Biochemist: What surface does this 89-residue minibinder cover on its target, a HEPN domain-containing protein from Gammaproteobacteria?

The target sequence: MSLEFYDELLKSERFCGSLGRLILMSGKLESALKSIVLTSSLKVRYNLRRAMLGQLVGSCKEHELVTDELSEILEFILDRRNYLTHNLYPLFNDEIEYTLLPKDNLHSDDAEYYFPKCVEELIAHIEYAIDYINKRN

The starting binder: MKKLEEFAKKNPRLGAFLKWVIDIALDFISEDEADELADDLIDIIENSELEDAKDDFEKVADKYEDNPEVRDKIRAFYSFYMFVKKKAR

Computed backbone of the complex, before any changes:
Amino acid sequence: MSLEFYDELLKSERFCGSLGRLILMSGKLESALKSIVLTSSLKVRYNLRRAMLGQLVGSCKEHELVTDELSEILEFILDRRNYLTHNLYPLFNDEIEYTLLPKDNLHSDDAEYYFPKCVEELIAHIEYAIDYINKRN
Amino acid sequence: MKKLEEFAKKNPRLGAFLKWVIDIALDFISEDEADELADDLIDIIENSELEDAKDDFEKVADKYEDNPEVRDKIRAFYSFYMFVKKKAR
């Protein structure tokens, strides 16, 4: 995979917009989880103000601040977010598990088309988690 | 949606997500269509072999190609369903 691949994606408003939406939705989920930790009286071993999603999910699970239902979707979200934000290569090698999107069309030429669809799928999971949290509060 | 409530009792994790999908779908499709959607997805989960579930979910999602909000929630449900089933939890 060449640096020209990334240059092409940087020109795509659709691709960049989907990443922007993912960042914002992840931030919303982080804020919701921070609120759970804050209202629980739990004193975490990390800086809560600057906490990352992984730390928040880990603390909520370890200290049983969330139901099993919420815990399981949070595990999924954290795992899938890490794949999508740290390595575009899985989309081109058909390594993203559990998706309805076509895997055999995820060559570099198709990344601009299919990656945003993977992101919107994950955003739906994040929306579910946030709504679940909001209904419990 | 009597079948959905019964499914959710037996499958709390998947049922909670499916209820959320159907609640969102009601903003875009009729109650009758939403009830049919729920029944279709439950039938796949209860009756399809795991290897065939992808194709069966794709057929349901294809009905909603003109309703991205509903279609995308169906796709999200499939990926969570597979995650749950393959973790055996």

Structural biologist: It covers two helical stretches, rich in acidic and aromatic side chains, and a loop bearing the target's Tyr98 and Leu100. All structures and binding effects here are computed predictions, not measurements.

Biochemist: How does the binder edit Phe80Tyr affect binding?

Structural biologist: Negatively, by prediction. Phe80, in binder helix 5, rests against the target's Glu72 and Ile73. Tyrosine keeps the Ile73 contact and hydrogen-bonds to Glu72, but burying a hydroxyl may cost more than that bond returns.

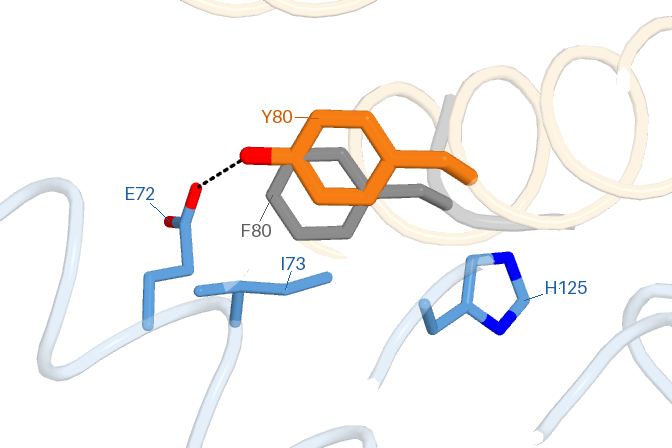
Phe80Tyr, with the old side chain gray, the new one orange, and target Glu72, Ile73 and His125 blue. Here and below, any dashes link polar atoms that lie close in one sampled model; the text goes by what most predictions agree on, which may be fewer bonds.

Biochemist: Before I order Glu58Tyr, does it hurt binding?

Structural biologist: No, it is predicted to be essentially neutral. Either helix 4 side chain meets target Leu100. Hydrogen bonds form from the tyrosine to target Glu121 and from binder Lys54 to target Thr99's backbone, without evident benefit. Glu58 stays.

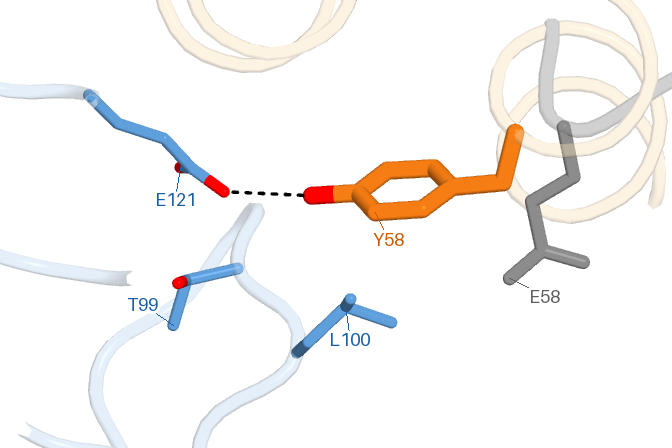
Glu58Tyr beside target Thr99, Leu100 and Glu121.

Biochemist: If the current lead acquires Arg75Gln, which way does binding move?

Structural biologist: Upward, the prediction says. Glutamine keeps this helix 5 position against target Leu100 while removing a positive charge near target Lys117, probably relieving repulsion. Binder Ser79 also switches its hydrogen bonding from target His125 to Glu121 and the Tyr98 backbone. This variant becomes the current lead.

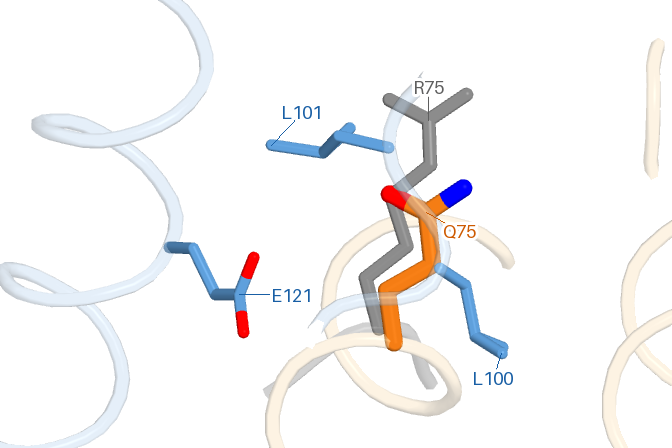
Arg75Gln with target Leu100, Leu101 and Glu121.

Biochemist: What's the effect of Phe83Trp?

Structural biologist: Neutral, as modelled. Phe83, in binder helix 5, lies against target Glu75, Phe76 and Tyr98. Tryptophan retains these and reaches Glu72 too, so a larger ring seems tolerated but offers no advantage. Phe83 stays.

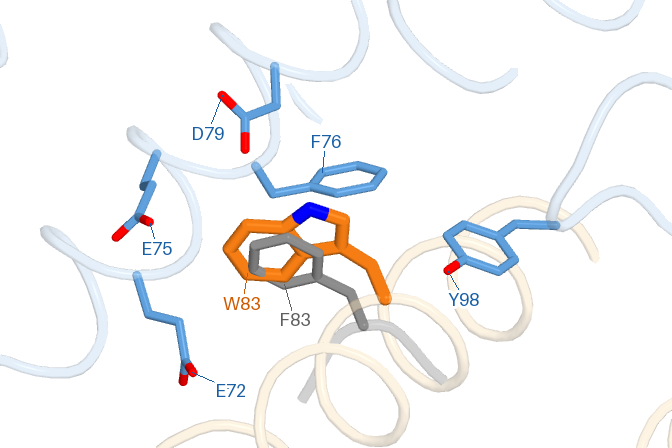
Phe83Trp among target Glu72, Glu75, Phe76, Asp79 and Tyr98.

Biochemist: Would ordering Ala16Leu cost me any binding?

Structural biologist: No, it is expected to help. Alanine, in binder helix 2, only grazes target Tyr128 and Tyr132, whereas leucine settles against target Glu69, plausibly filling space at the interface edge. Binder Ser79 also regains its bond to target His125 and loses the one to Tyr98. The edit is carried forward.

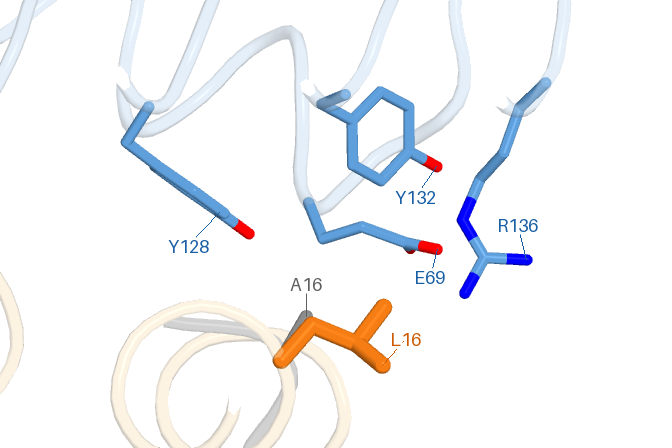
Ala16Leu near target Glu69, Tyr128, Tyr132 and Arg136.

Biochemist: Suppose the current lead takes Tyr78Phe. Where does binding go?

Structural biologist: Probably nowhere; the prediction is flat. This helix 5 tyrosine contacts target Thr99 and Leu100, and phenylalanine touches both plus Tyr98. The hydroxyl appears dispensable, but the current lead is unchanged.

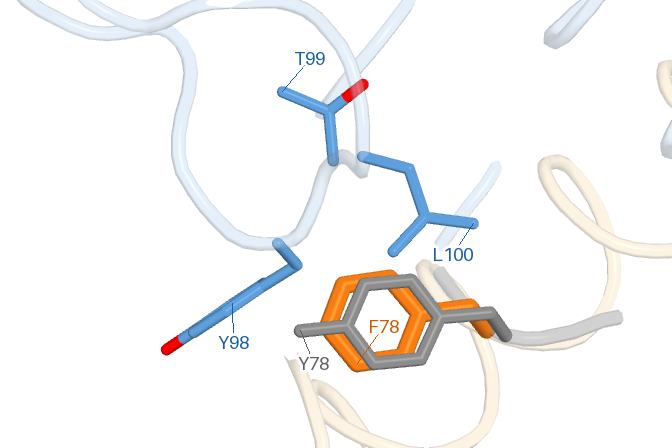
Tyr78Phe beside target Tyr98, Thr99 and Leu100.

Biochemist: Briefly, what does Phe17Ala do to binding?

Structural biologist: The predicted effect is strongly negative. Phe17, in binder helix 2, presses against target His125 and Tyr128, with a backbone hydrogen bond to the latter. With alanine the binder cannot be placed reliably, suggesting that the ring is an anchor.

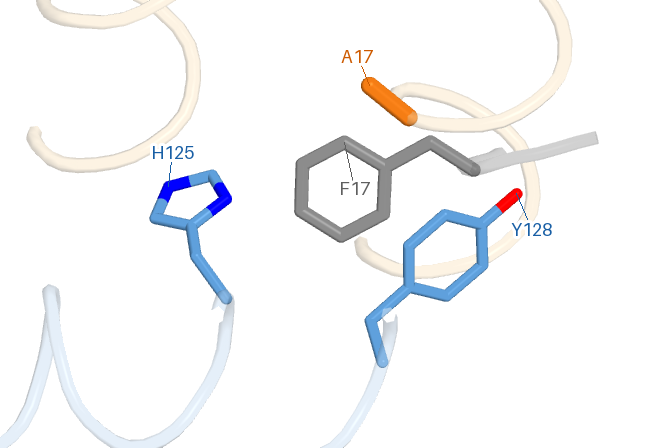
Phe17Ala with target His125 and Tyr128.

Biochemist: Before Lys86Tyr goes on the order sheet, is it harmful?

Structural biologist: No, computed binding is about the same. Both side chains lean on target Tyr98 from helix 5, and an extra ring apparently adds little. Lysine stays.

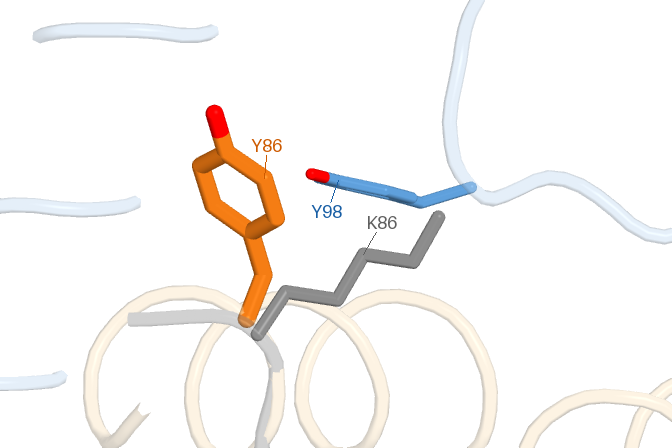
Lys86Tyr next to target Tyr98.

Biochemist: Which direction would Phe83Leu send binding?

Structural biologist: Sharply downward, by prediction. Where phenylalanine sits against target Glu75, Phe76 and Tyr98, leucine merely brushes Glu72, Phe76 and Tyr98. Binder Phe80 also loses contact with target Glu72 and Phe76. Since tryptophan is tolerated, this site seems to need a broad aromatic face, beyond simple hydrophobicity.

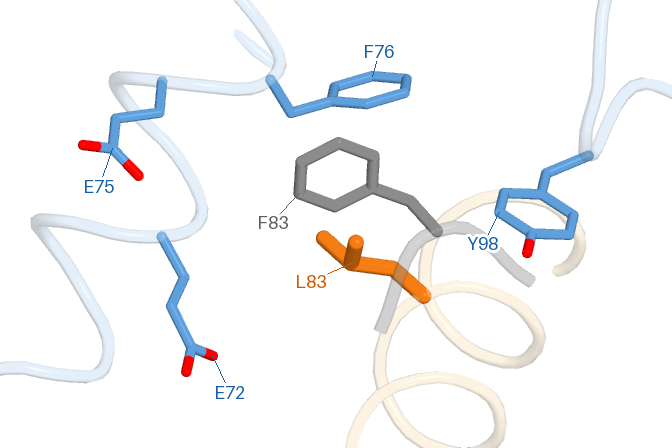
Phe83Leu among target Glu72, Glu75, Phe76 and Tyr98.

Biochemist: And the effect of Asp23Trp?

Structural biologist: Strongly negative in the modelling. Asp23, in binder helix 2, hardly reaches target Lys135, yet the variant has no dependable bound arrangement. That faint contact doesn't explain the loss.

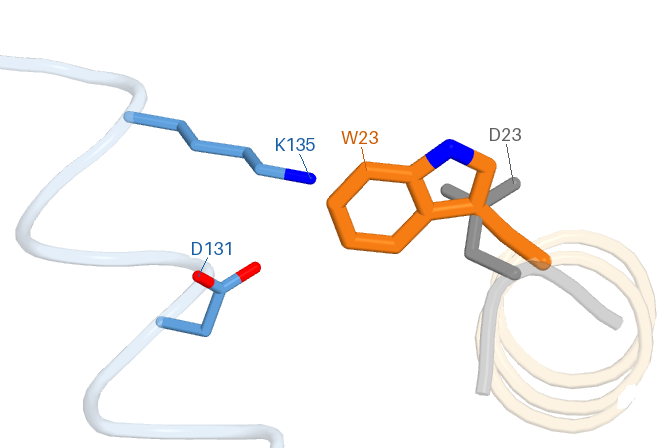
Asp23Trp near target Asp131 and Lys135.

Biochemist: If I order Ala76Asp, does binding suffer?

Structural biologist: Yes, predicted binding suffers greatly. This helix 5 alanine nestles against target His125 and makes a backbone hydrogen bond to it. Aspartate keeps the bond but brings negative charge beside target Glu121, while binder Lys73 loses contact with target Ala124. Repulsion in a tight space is a likely cause.

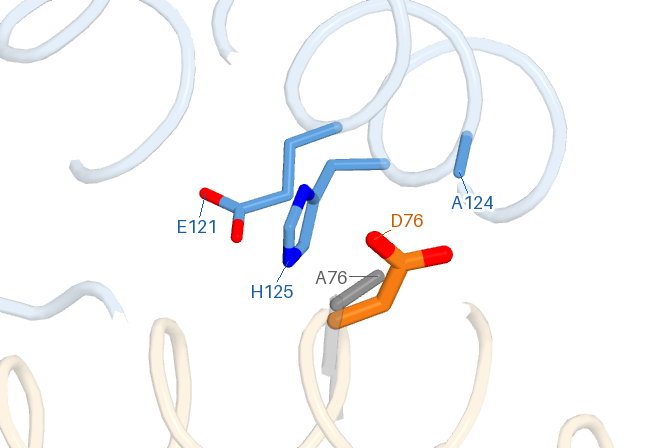
Ala76Asp with target Glu121, Ala124 and His125.

Biochemist: Imagine the current lead with Phe80Thr. How does binding shift?

Structural biologist: Far downward, as computed. In the current lead, Phe80 spans target Glu72, Ile73 and Phe76; with threonine, no trustworthy placement emerges. Taken with the tyrosine variant, this suggests a need for a large, wholly nonpolar side chain.

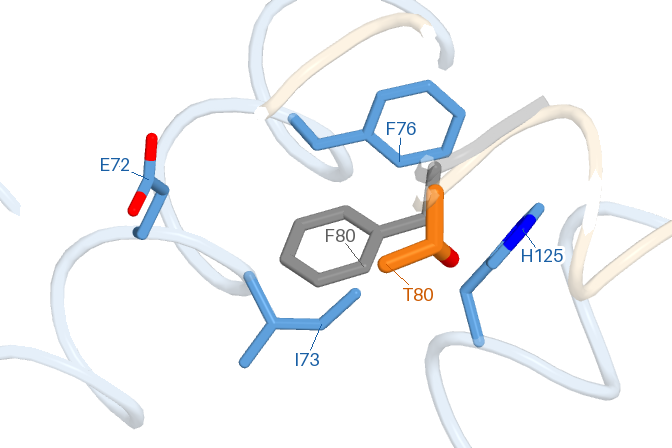
Phe80Thr overlaid on the earlier design's pose, with target Glu72, Ile73, Phe76 and His125.

Biochemist: What's the effect of Ser79Pro?

Structural biologist: Positive, by prediction. Serine touches target Tyr98 and hydrogen-bonds to His125; proline gives up that bond and fits against target Phe76 and Tyr98. Binder Phe83 gains contact with target Asp79, and binder Lys86 hydrogen-bonds to target Tyr98. Proline often strains a helix, but here in helix 5 its nonpolar contact with aromatic rings may outweigh that. It joins the current lead.

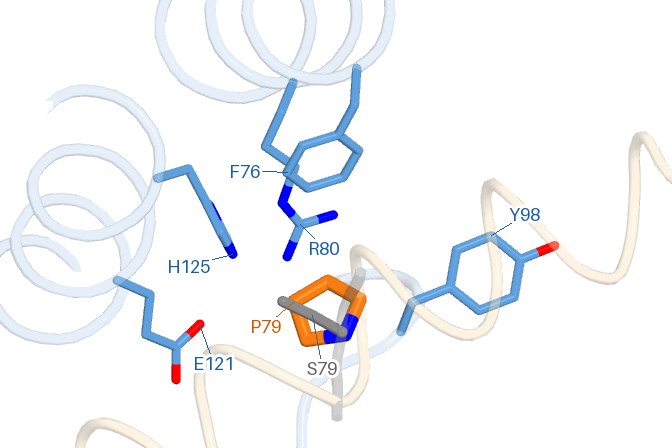
Ser79Pro among target Phe76, Arg80, Tyr98, Glu121 and His125.

Biochemist: Before I order Phe17Pro, does it hurt?

Structural biologist: Yes, expected binding falls steeply. Phenylalanine's contacts with target His125 and Tyr128 give way to glancing ones with Ile73 and Tyr128, and binder Arg13 loses its salt bridge to target Asp68. As with alanine, the missing ring is the likely problem, and proline may also distort helix 2.

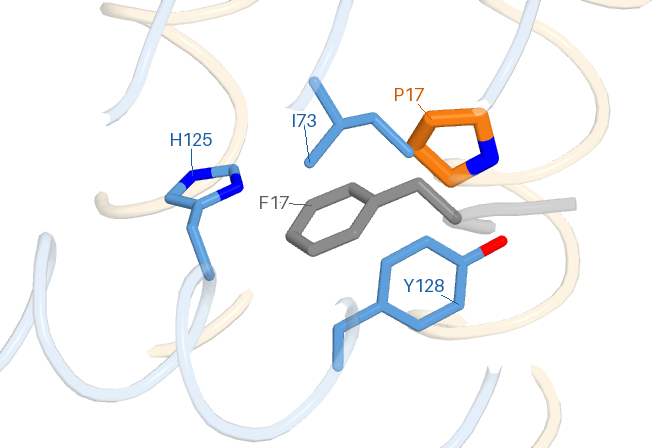
Phe17Pro beside target Ile73, His125 and Tyr128.

Biochemist: Were the current lead to acquire Ala76Pro, where would binding go?

Structural biologist: Downward, according to the prediction. Proline keeps alanine's contact with target Glu121 and backbone bond to His125, and adds packing against Ala124 and His125. However, binder Lys73 loses target Ala124, as it does with aspartate. Both variants suggest that this position suits a very small residue.

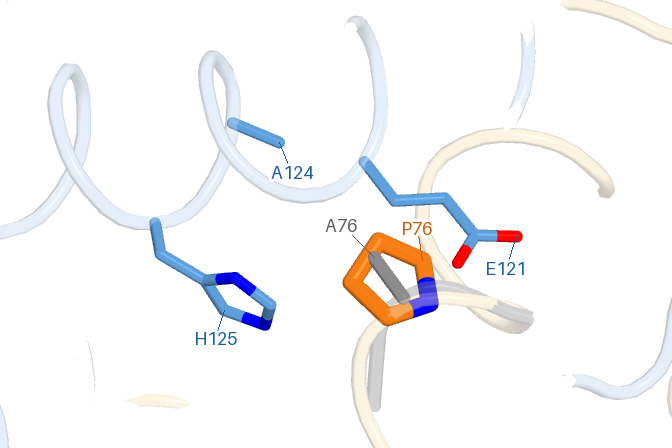
Ala76Pro with target Glu121, Ala124 and His125.

Biochemist: What's the short verdict on Lys54Arg?

Structural biologist: Negative, as modelled. This helix 4 lysine sits near the like-charged target Lys103. Arginine hydrogen-bonds to the backbone of target Thr99, Leu100 and Leu101, but lies against Lys103, and binder Glu58 loses contact with target Leu100. Those costs may outweigh the new bonds.

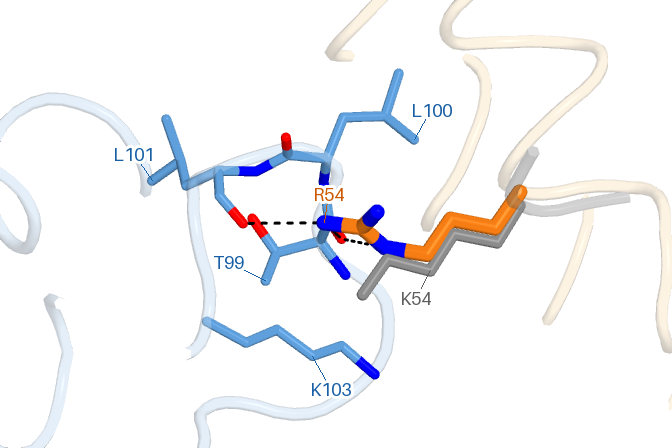
Lys54Arg beside target Thr99, Leu100, Leu101 and Lys103.

Biochemist: Which design comes out best overall?

Structural biologist: The one carrying Ala16Leu, Arg75Gln and Ser79Pro. It is predicted to bind far better than the start, with a confidently modelled interface.

Its sequence: MKKLEEFAKKNPRLGLFLKWVIDIALDFISEDEADELADDLIDIIENSELEDAKDDFEKVADKYEDNPEVRDKIQAFYPFYMFVKKKAR

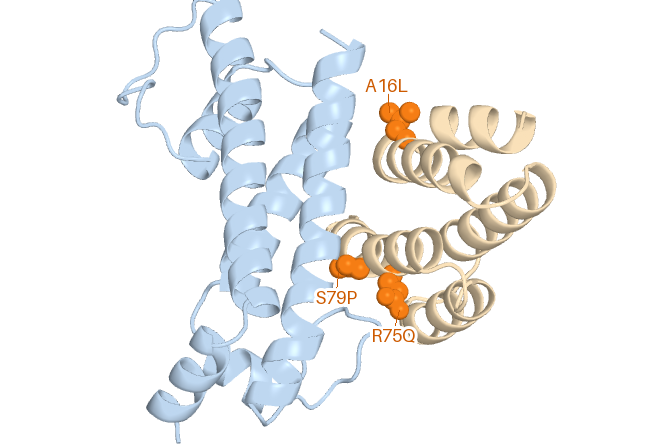
The final complex, with the target pale blue, the binder pale orange, and side chains that differ from the start as orange spheres.

Biochemist: So what does this target want from a binder?

Structural biologist: The predictions favor aromatic anchors on the binder: Phe17 against target His125 and Tyr128, Phe80 against target Glu72, Ile73 and Phe76, and phenylalanine or tryptophan at 83 against target Glu75 and Phe76. Around them, the favored binder residues are leucine at 16 for reach, uncharged glutamine at 75, little alanine at 76, and proline at 79 against the target's rings. Binder positions 58, 78 and 86 tolerate the aromatic replacements tried.

The predictions disfavor shrinking the anchors, adding a hydroxyl at binder position 80, enlarging 76, or placing tryptophan at 23 or arginine at 54. They also argue for keeping like charges apart, and against assuming that extra hydrogen bonds improve a design.